Scientist: The target is acyloxyacyl hydrolase from Pontibrevibacter nitratireducens, possibly just one domain: MKTLHFIAVLGFATSVAASAASAQNWTFGLGTDGAYSSDEQQAASLEGVWTDAPRGTFAGFDYGWGAGFEVDADGDVWAGAGLHAQRDFDAVRLSLSIMPGLYEAGTSDTELGGPVEIRSRLGVSVAAGQGRLGLSYAHISNGGLYDDNPGKNAAYLTYGWAY

The starting binder is: MEELEELAEKIADMFFDLFRMLNDLSDRIFRLIGEIFEGKGPSPEELREILETARELSKKAEELLKAIMEFKELAEEEEEEQ

Modelled complex:
């Protein structure tokens, strides 16, 4: 079951990455879960975020479609798709996304109230080599859709590239 | 040096403020989606609040980017003075 979910997330990310012309972007992050109010331990965590070429501009930001996943060492998994936006000032890029998706707790017993969860992500990056080096923070929430909404935060050191 | 540290702390504070505002916007949008799936029409006030929050998010994001550029300029000035 968990292996199938992992394969499905990788398959989704791979197929989305293969679908578009140049200007698509992948960003991968390594970091930790944190700040779950009922759990004093943190787990190593991995995120992947795919973004399509921008489709338009809103309030100075370029926005478009995106997809992503998050998995931690306890087997907690999230995957989803939605909107991504970014804005550059010189060498600095601010990135943000809002992506509804699905979550399943692993062995950590980190329950979020239900499987339908939205992930919000804020990242800052700079050019490094052929890609971009950065930091990101992400939050998974059910927005009050379920009776309980404990939420989950994670922080990452990231590297991304256009392909 | 001390000025750079103060600016770095301010930037971190602005980043997490922006992150919290983004989380609030996400929750509001998700609630709106849920109401639509339940067959309820979105209220005009809720739509207005989402749009206003998005504009405030954009403004705060611009302030953060400007603070980051100010940090970069100060760091470059101190480096050149050596």
């Amino acid at each position: 079951m968990k292996t199938l979910h992992f394969i499905a997330v990788l398959g989704f990310a791979t197929s989305v990455a293969a679908s578009a012309a140049s200007a698509q972007n992948w960003t991968f992050g390594l970091g930790t879960d944190g700040a779950y109010s009922s759990d004093e331990q943190q787990a190593a965590s991995l995120e992947g975020v795919w973004t399509d070429a921008p489709r338009g501009t809103f309030a100075g930001f370029d926005y478009g479609w995106g997809a992503g996943f998050e998995v931690d060492a306890d087997g907690d998994v999230w995957a989803g798709a939605g909107l991504h936006a970014q804005r550059d000032f010189d060498a600095v890029r601010l990135s943000l996304s809002i992506m509804p998706g699905l979550y399943e707790a692993g062995t950590s017993d980190t329950e979020l109230g239900g499987p339908v969860e939205i992930r919000s992500r804020l990242g800052v990056s700079v050019a490094a080599g052929q890609g971009r080096l950065g930091l990101s923070y992400a939050h998974i929430s059910n927005g009050g859709l379920y009776d309980d909404n404990p939420g989950k935060n994670a922080a990452y050191l990231t590297y991304g590239w256009a392909y | 040096m001390e000025e750079l540290e103060e600016l770095a702390e301010k930037i971190a504070d602005m980043f997490f403020d922006l992150f919290r505002m983004l989380n609030d916007l996400s929750d509001r949008i998700f609630r709106l989606i849920g109401e639509i799936f339940e067959g309820k029409g979105p209220s005009p006030e809720e739509l207005r609040e989402i749009l206003e929050t998005a504009r405030e998010l954009s403004k705060k994001a611009e302030e953060l980017l400007k603070a980051i550029m100010e940090f970069k300029e100060l760091a470059e000035e101190e480096e050149e003075e050596q």

All structures and binding outcomes here are computed predictions rather than measurements.

The first mutant combines F15M, F19E and N23H. On the target, F15 touches L122, V124 and Y137, F19 lies against L122 and Y137 through H139, and N23 hydrogen-bonds to S120. Would it bind more weakly than the starting design, or more strongly?

Colleague: More weakly, the prediction says, with no reliable placement on the target. Trading an aromatic ring for a charge at 19 could be costly, but the three effects can't be separated.

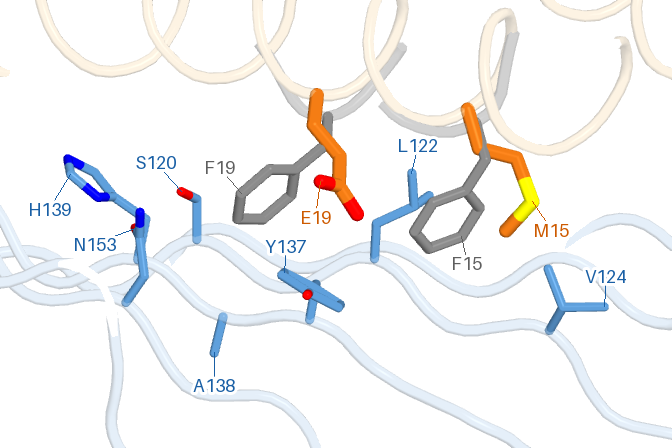
F19E and F15M overlaid on the earlier pose near target L122, Y137 and H139, with old side chains gray, new ones orange and target residues blue. These views use one predicted model apiece and draw its polar contacts as dashes; only those that persist from model to model count as bonds in the text.

Scientist: The starting sequence remains our working design, then. Its A61 touches the target's F61. What is the net effect of A61L?

Colleague: A predicted loss, and the binding position becomes uncertain. Alanine probably fits a space too tight for leucine.

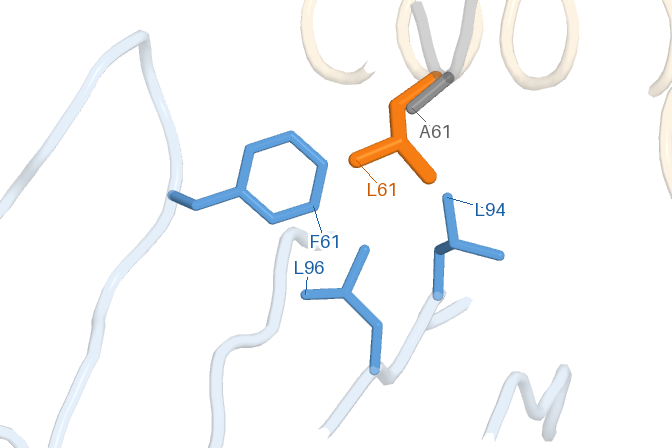
A61L on the earlier pose, beside target F61, L94 and L96.

Scientist: Next come F16L, L22F and A61W. F16 meets target Y137, A61 meets target F61, and L22 nestles among L96, I98 and S120 through L122. Does this mutant bind less or more avidly?

Colleague: Less avidly, by prediction, without a convincing pose. Tryptophan may crowd position 61, as leucine seems to, though either other substitution could contribute.

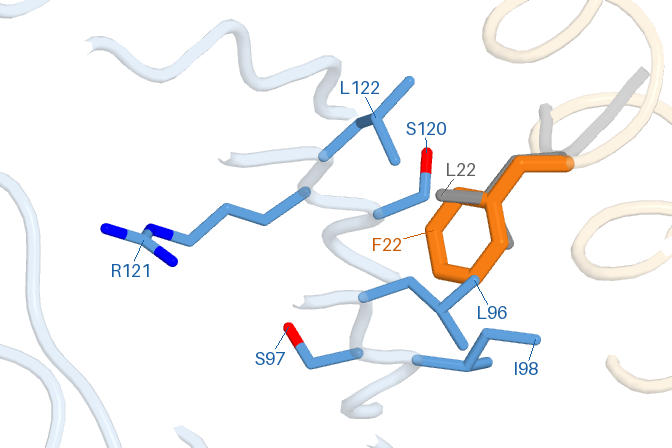
L22F on the earlier pose, among target L96, I98, S120 and L122.

Scientist: Is binding preserved with L25Q, S58M and A61V? On the target, L25 touches I98, A61 touches F61, and S58 touches F61 while hydrogen-bonding to the A59 backbone.

Colleague: No, it's predicted to fall, and no clear arrangement emerges. Position 61 grows again and a nonpolar contact at 25 turns polar, so we can't judge the methionine separately.

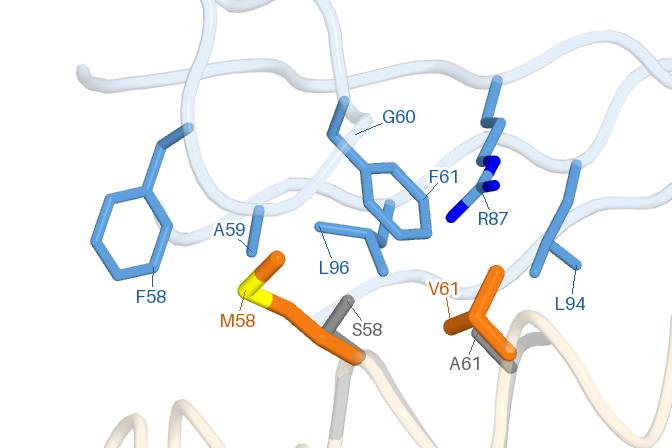
S58M and A61V on the earlier pose, near target F58, A59 and F61.

Scientist: L18 rests against target L122. Gain, loss or no change from L18W?

Colleague: A computed loss, with the docking left uncertain. The large indole ring likely has too little room there.

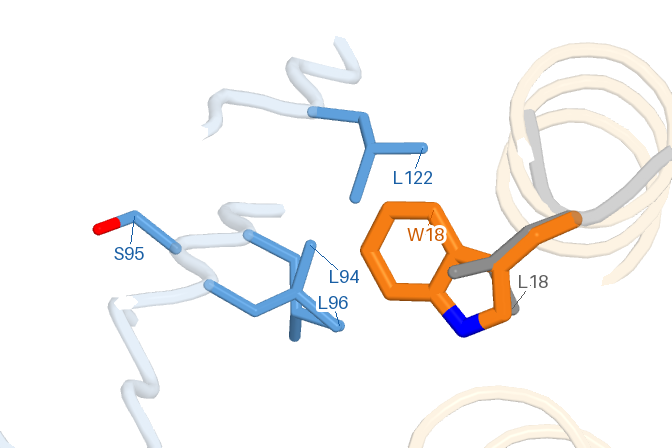
L18W on the earlier pose, near target L94, L96 and L122.

Scientist: K72 only grazes target D90. Would the K72E mutant be a weaker binder or a stronger one?

Colleague: Weaker, most likely, and the model can't place it reliably. A negative charge near the aspartate may repel it, so even a marginal position can matter.

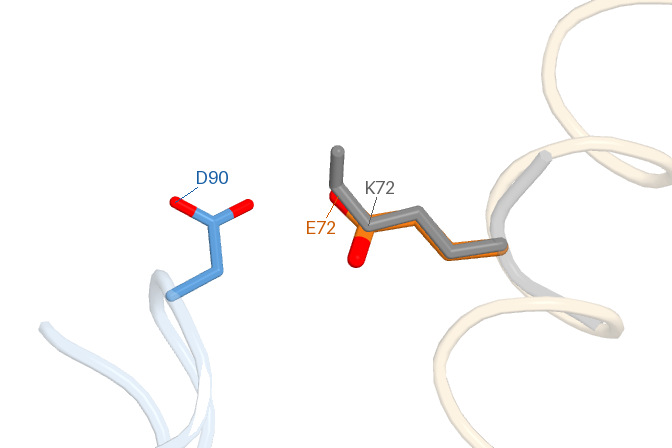
K72E on the earlier pose, beside target D90.

Scientist: Back to F15, which covers target L122, V124 and Y137. What is the net effect of F15E alone?

Colleague: A net loss in predicted binding, with no trustworthy pose. That greasy patch presumably offers nothing to repay stripping water from a carboxylate.

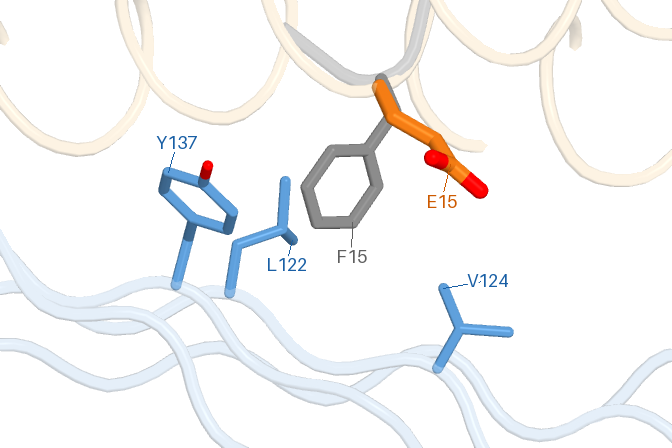
F15E on the earlier pose, against target L122, V124 and Y137.

Scientist: Now L18A, L65G and K72Y. On the target, L18 touches L122, L65 contacts R87, F89, V92 and L94, and K72 brushes D90. Less avid or more?

Colleague: Far more avid, as modelled, so this becomes the working design. Y72 rests on target A91, while A18 and G65 make only glancing contact. The binder's R55, L57 and L64 now reach target F58, L96 and L94, respectively, although S58 loses its hydrogen bond. Smaller side chains may let the second helix settle better, but this mutant can't apportion the credit.

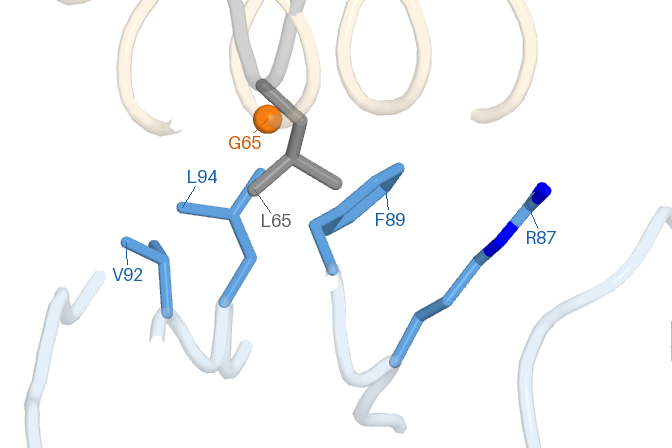
L65G, with target R87, F89, V92 and L94.

Scientist: From that design, is binding preserved with L57V, L64N and K66I? The old residues touch target L96, L94 and F89, respectively.

Colleague: No, predicted binding drops sharply, and the pose is unresolved. Shortening one leucine and making the other polar may undo the newly gained packing. Valine and isoleucine also suit helices less well.

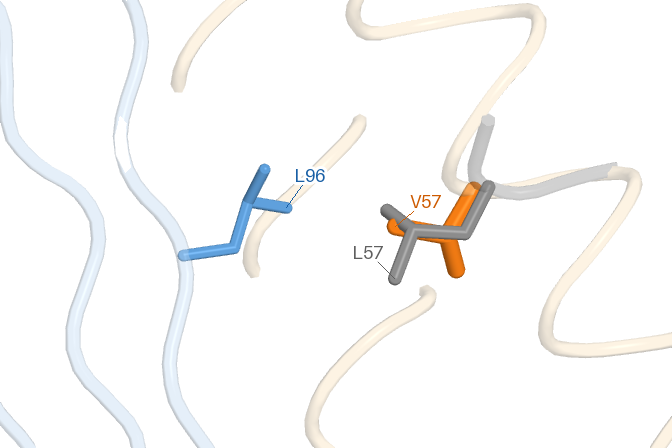
L57V on the earlier pose, beside target L96.

Scientist: Gain, loss or no change from L22V, F30S and R55K? On the target, L22 touches I98, S120 and R121, R55 touches F58, and F30 spans V116 through I118, N142, G143 and L145.

Colleague: A large predicted loss. V22 keeps only I98, while K55 still meets target F58. S30 hydrogen-bonds to the N142 backbone and touches G143, but that probably can't replace the ring's broad coverage. The binder's S26 and L57 also lose target contacts.

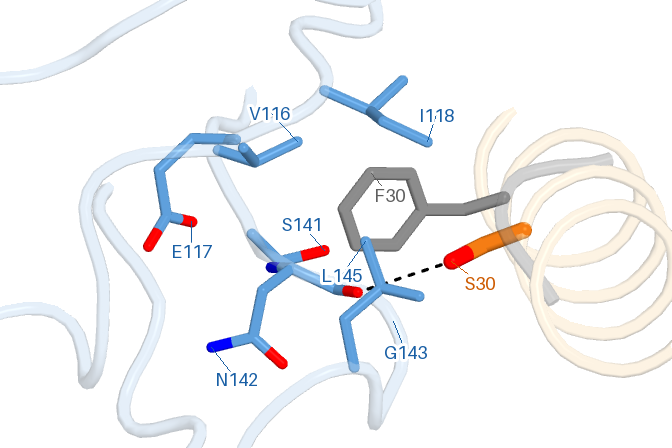
F30S, with target V116, I118, N142, G143 and L145.

Scientist: Take F16Y, L22A and E62R. F16 touches target Y137, L22 sits as before, and E62 forms a salt bridge with target R87. Weaker than the working design, or stronger?

Colleague: Much weaker, the model suggests, with no dependable placement. Arginine would face a like charge, and alanine could leave a hollow at 22. The tyrosine's part is unknown.

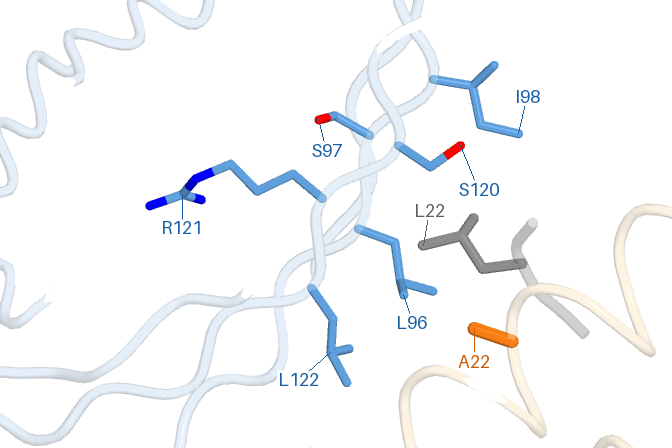
L22A, with target L96, I98, S120 and L122.

Scientist: What is the net effect of L22V, L25R and D27Q? Both leucines touch target I98, and D27 lies against target G143.

Colleague: A heavy computed loss, leaving the pose in doubt. Shrinking one leucine and charging the other plausibly spoils the nonpolar cover over I98, though no substitution is isolated.

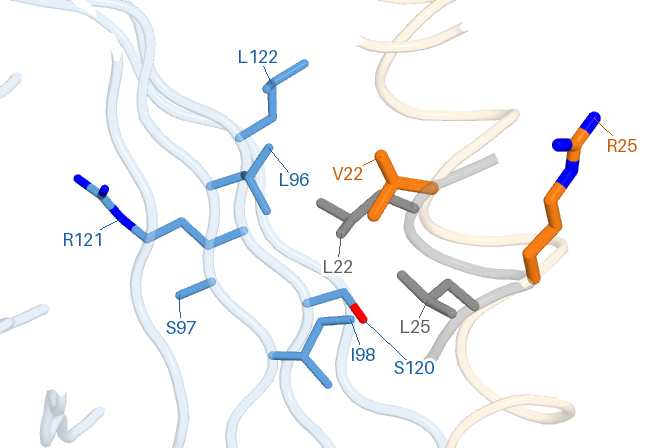
L22V and L25R, with target L96, I98 and L122.

Scientist: In the working design, S58 touches only the target's F61. Does S58L bind less or more avidly?

Colleague: More avidly, according to the prediction, and we carry it forward. The leucine reaches target F58, A59, F61 and L96, although binder S26 loses contact with I118. It apparently fills a hydrophobic space that serine leaves open.

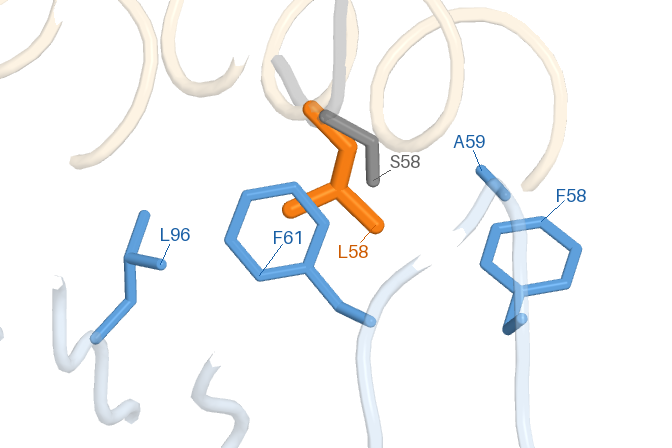
S58L, with the old binder overlaid on the new pose near target F58, A59, F61 and L96.

Scientist: Is binding preserved with L58S, E62D and Y72K? L58 has those same contacts, E62 pairs with target R87 and touches F89, and Y72 now lies against target L10, A13 and A91.

Colleague: No, the expected binding is greatly reduced. S58 merely skims target A59 and F61, and K72 skims A91 and V92. D62 keeps the salt bridge but loses packing. Undoing S58L likely explains part of the drop, and the other two may add to it.

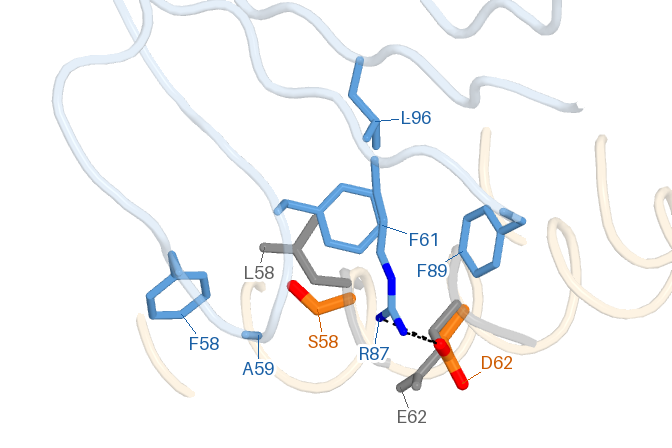
L58S and E62D, with target F58, F61, R87 and F89.

Scientist: The working design's G65 has only faint contact with target F89 and L94. Gain, loss or no change from G65L?

Colleague: A predicted loss. Leucine regains target R87, F89, V92 and L94, while binder M69 loses A91. The contacts alone don't explain the result, but perhaps the bulk stops the helix seating well. This isolates glycine as preferable to leucine here, despite its usual cost in a helix.

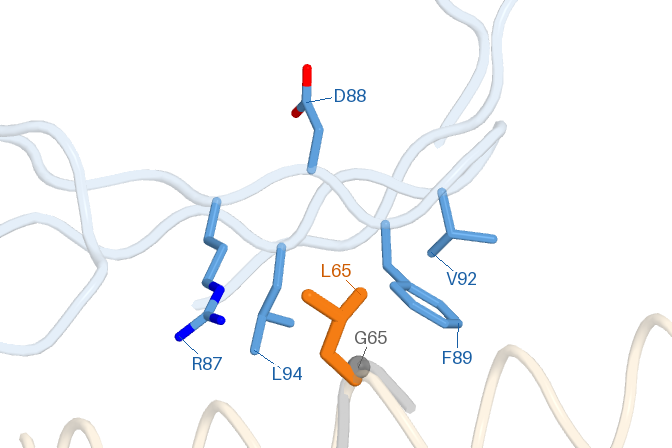
G65L, with target R87, F89, V92 and L94.

Scientist: Which design comes out best overall?

Colleague: The one carrying L18A, S58L, L65G and K72Y, which has a confidently modelled interface and is predicted to bind far better than the start: MEELEELAEKIADMFFDAFRMLNDLSDRIFRLIGEIFEGKGPSPEELREILETARELLKKAEELGKAIMEFYELAEEEEEEQ

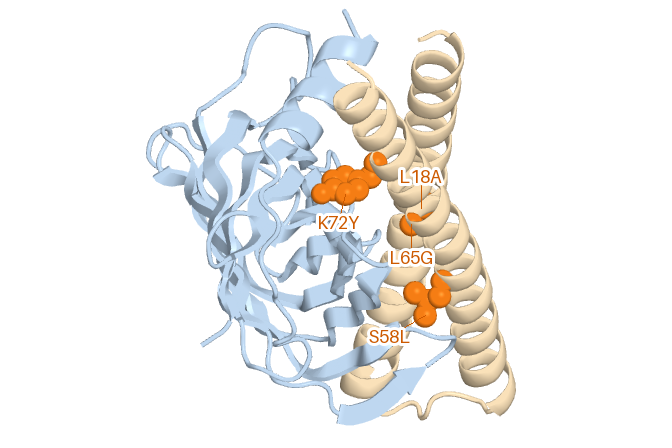
The final complex, with the target pale blue, the binder pale orange and the changed side chains as orange spheres.

Scientist: What does this target want from a binder?

Colleague: The predictions favor two helices presenting mostly hydrophobic side chains of well-matched size. On the first, keep aromatic F15 and F19 over target L122 and Y137, L22 and L25 against I98, and F30 across the V116 and L145 patch. On the second, binder L58 belongs beside target F58 and F61, with L57 and L64 on target L96 and L94, and Y72 by A91. The main polar links are binder N23 to target S120 and binder E62 to target R87.

The clearest evidence, from single substitutions, supports leucine at 58 and glycine at 65, and argues against tryptophan at 18, leucine at 61 and glutamate at 15 or 72. The rest comes from contacts and combined substitutions, so it is less certain. Keep binder positions 18, 61 and 65 small, avoid charges on the nonpolar patches, and don't assume that more contacts mean tighter predicted binding.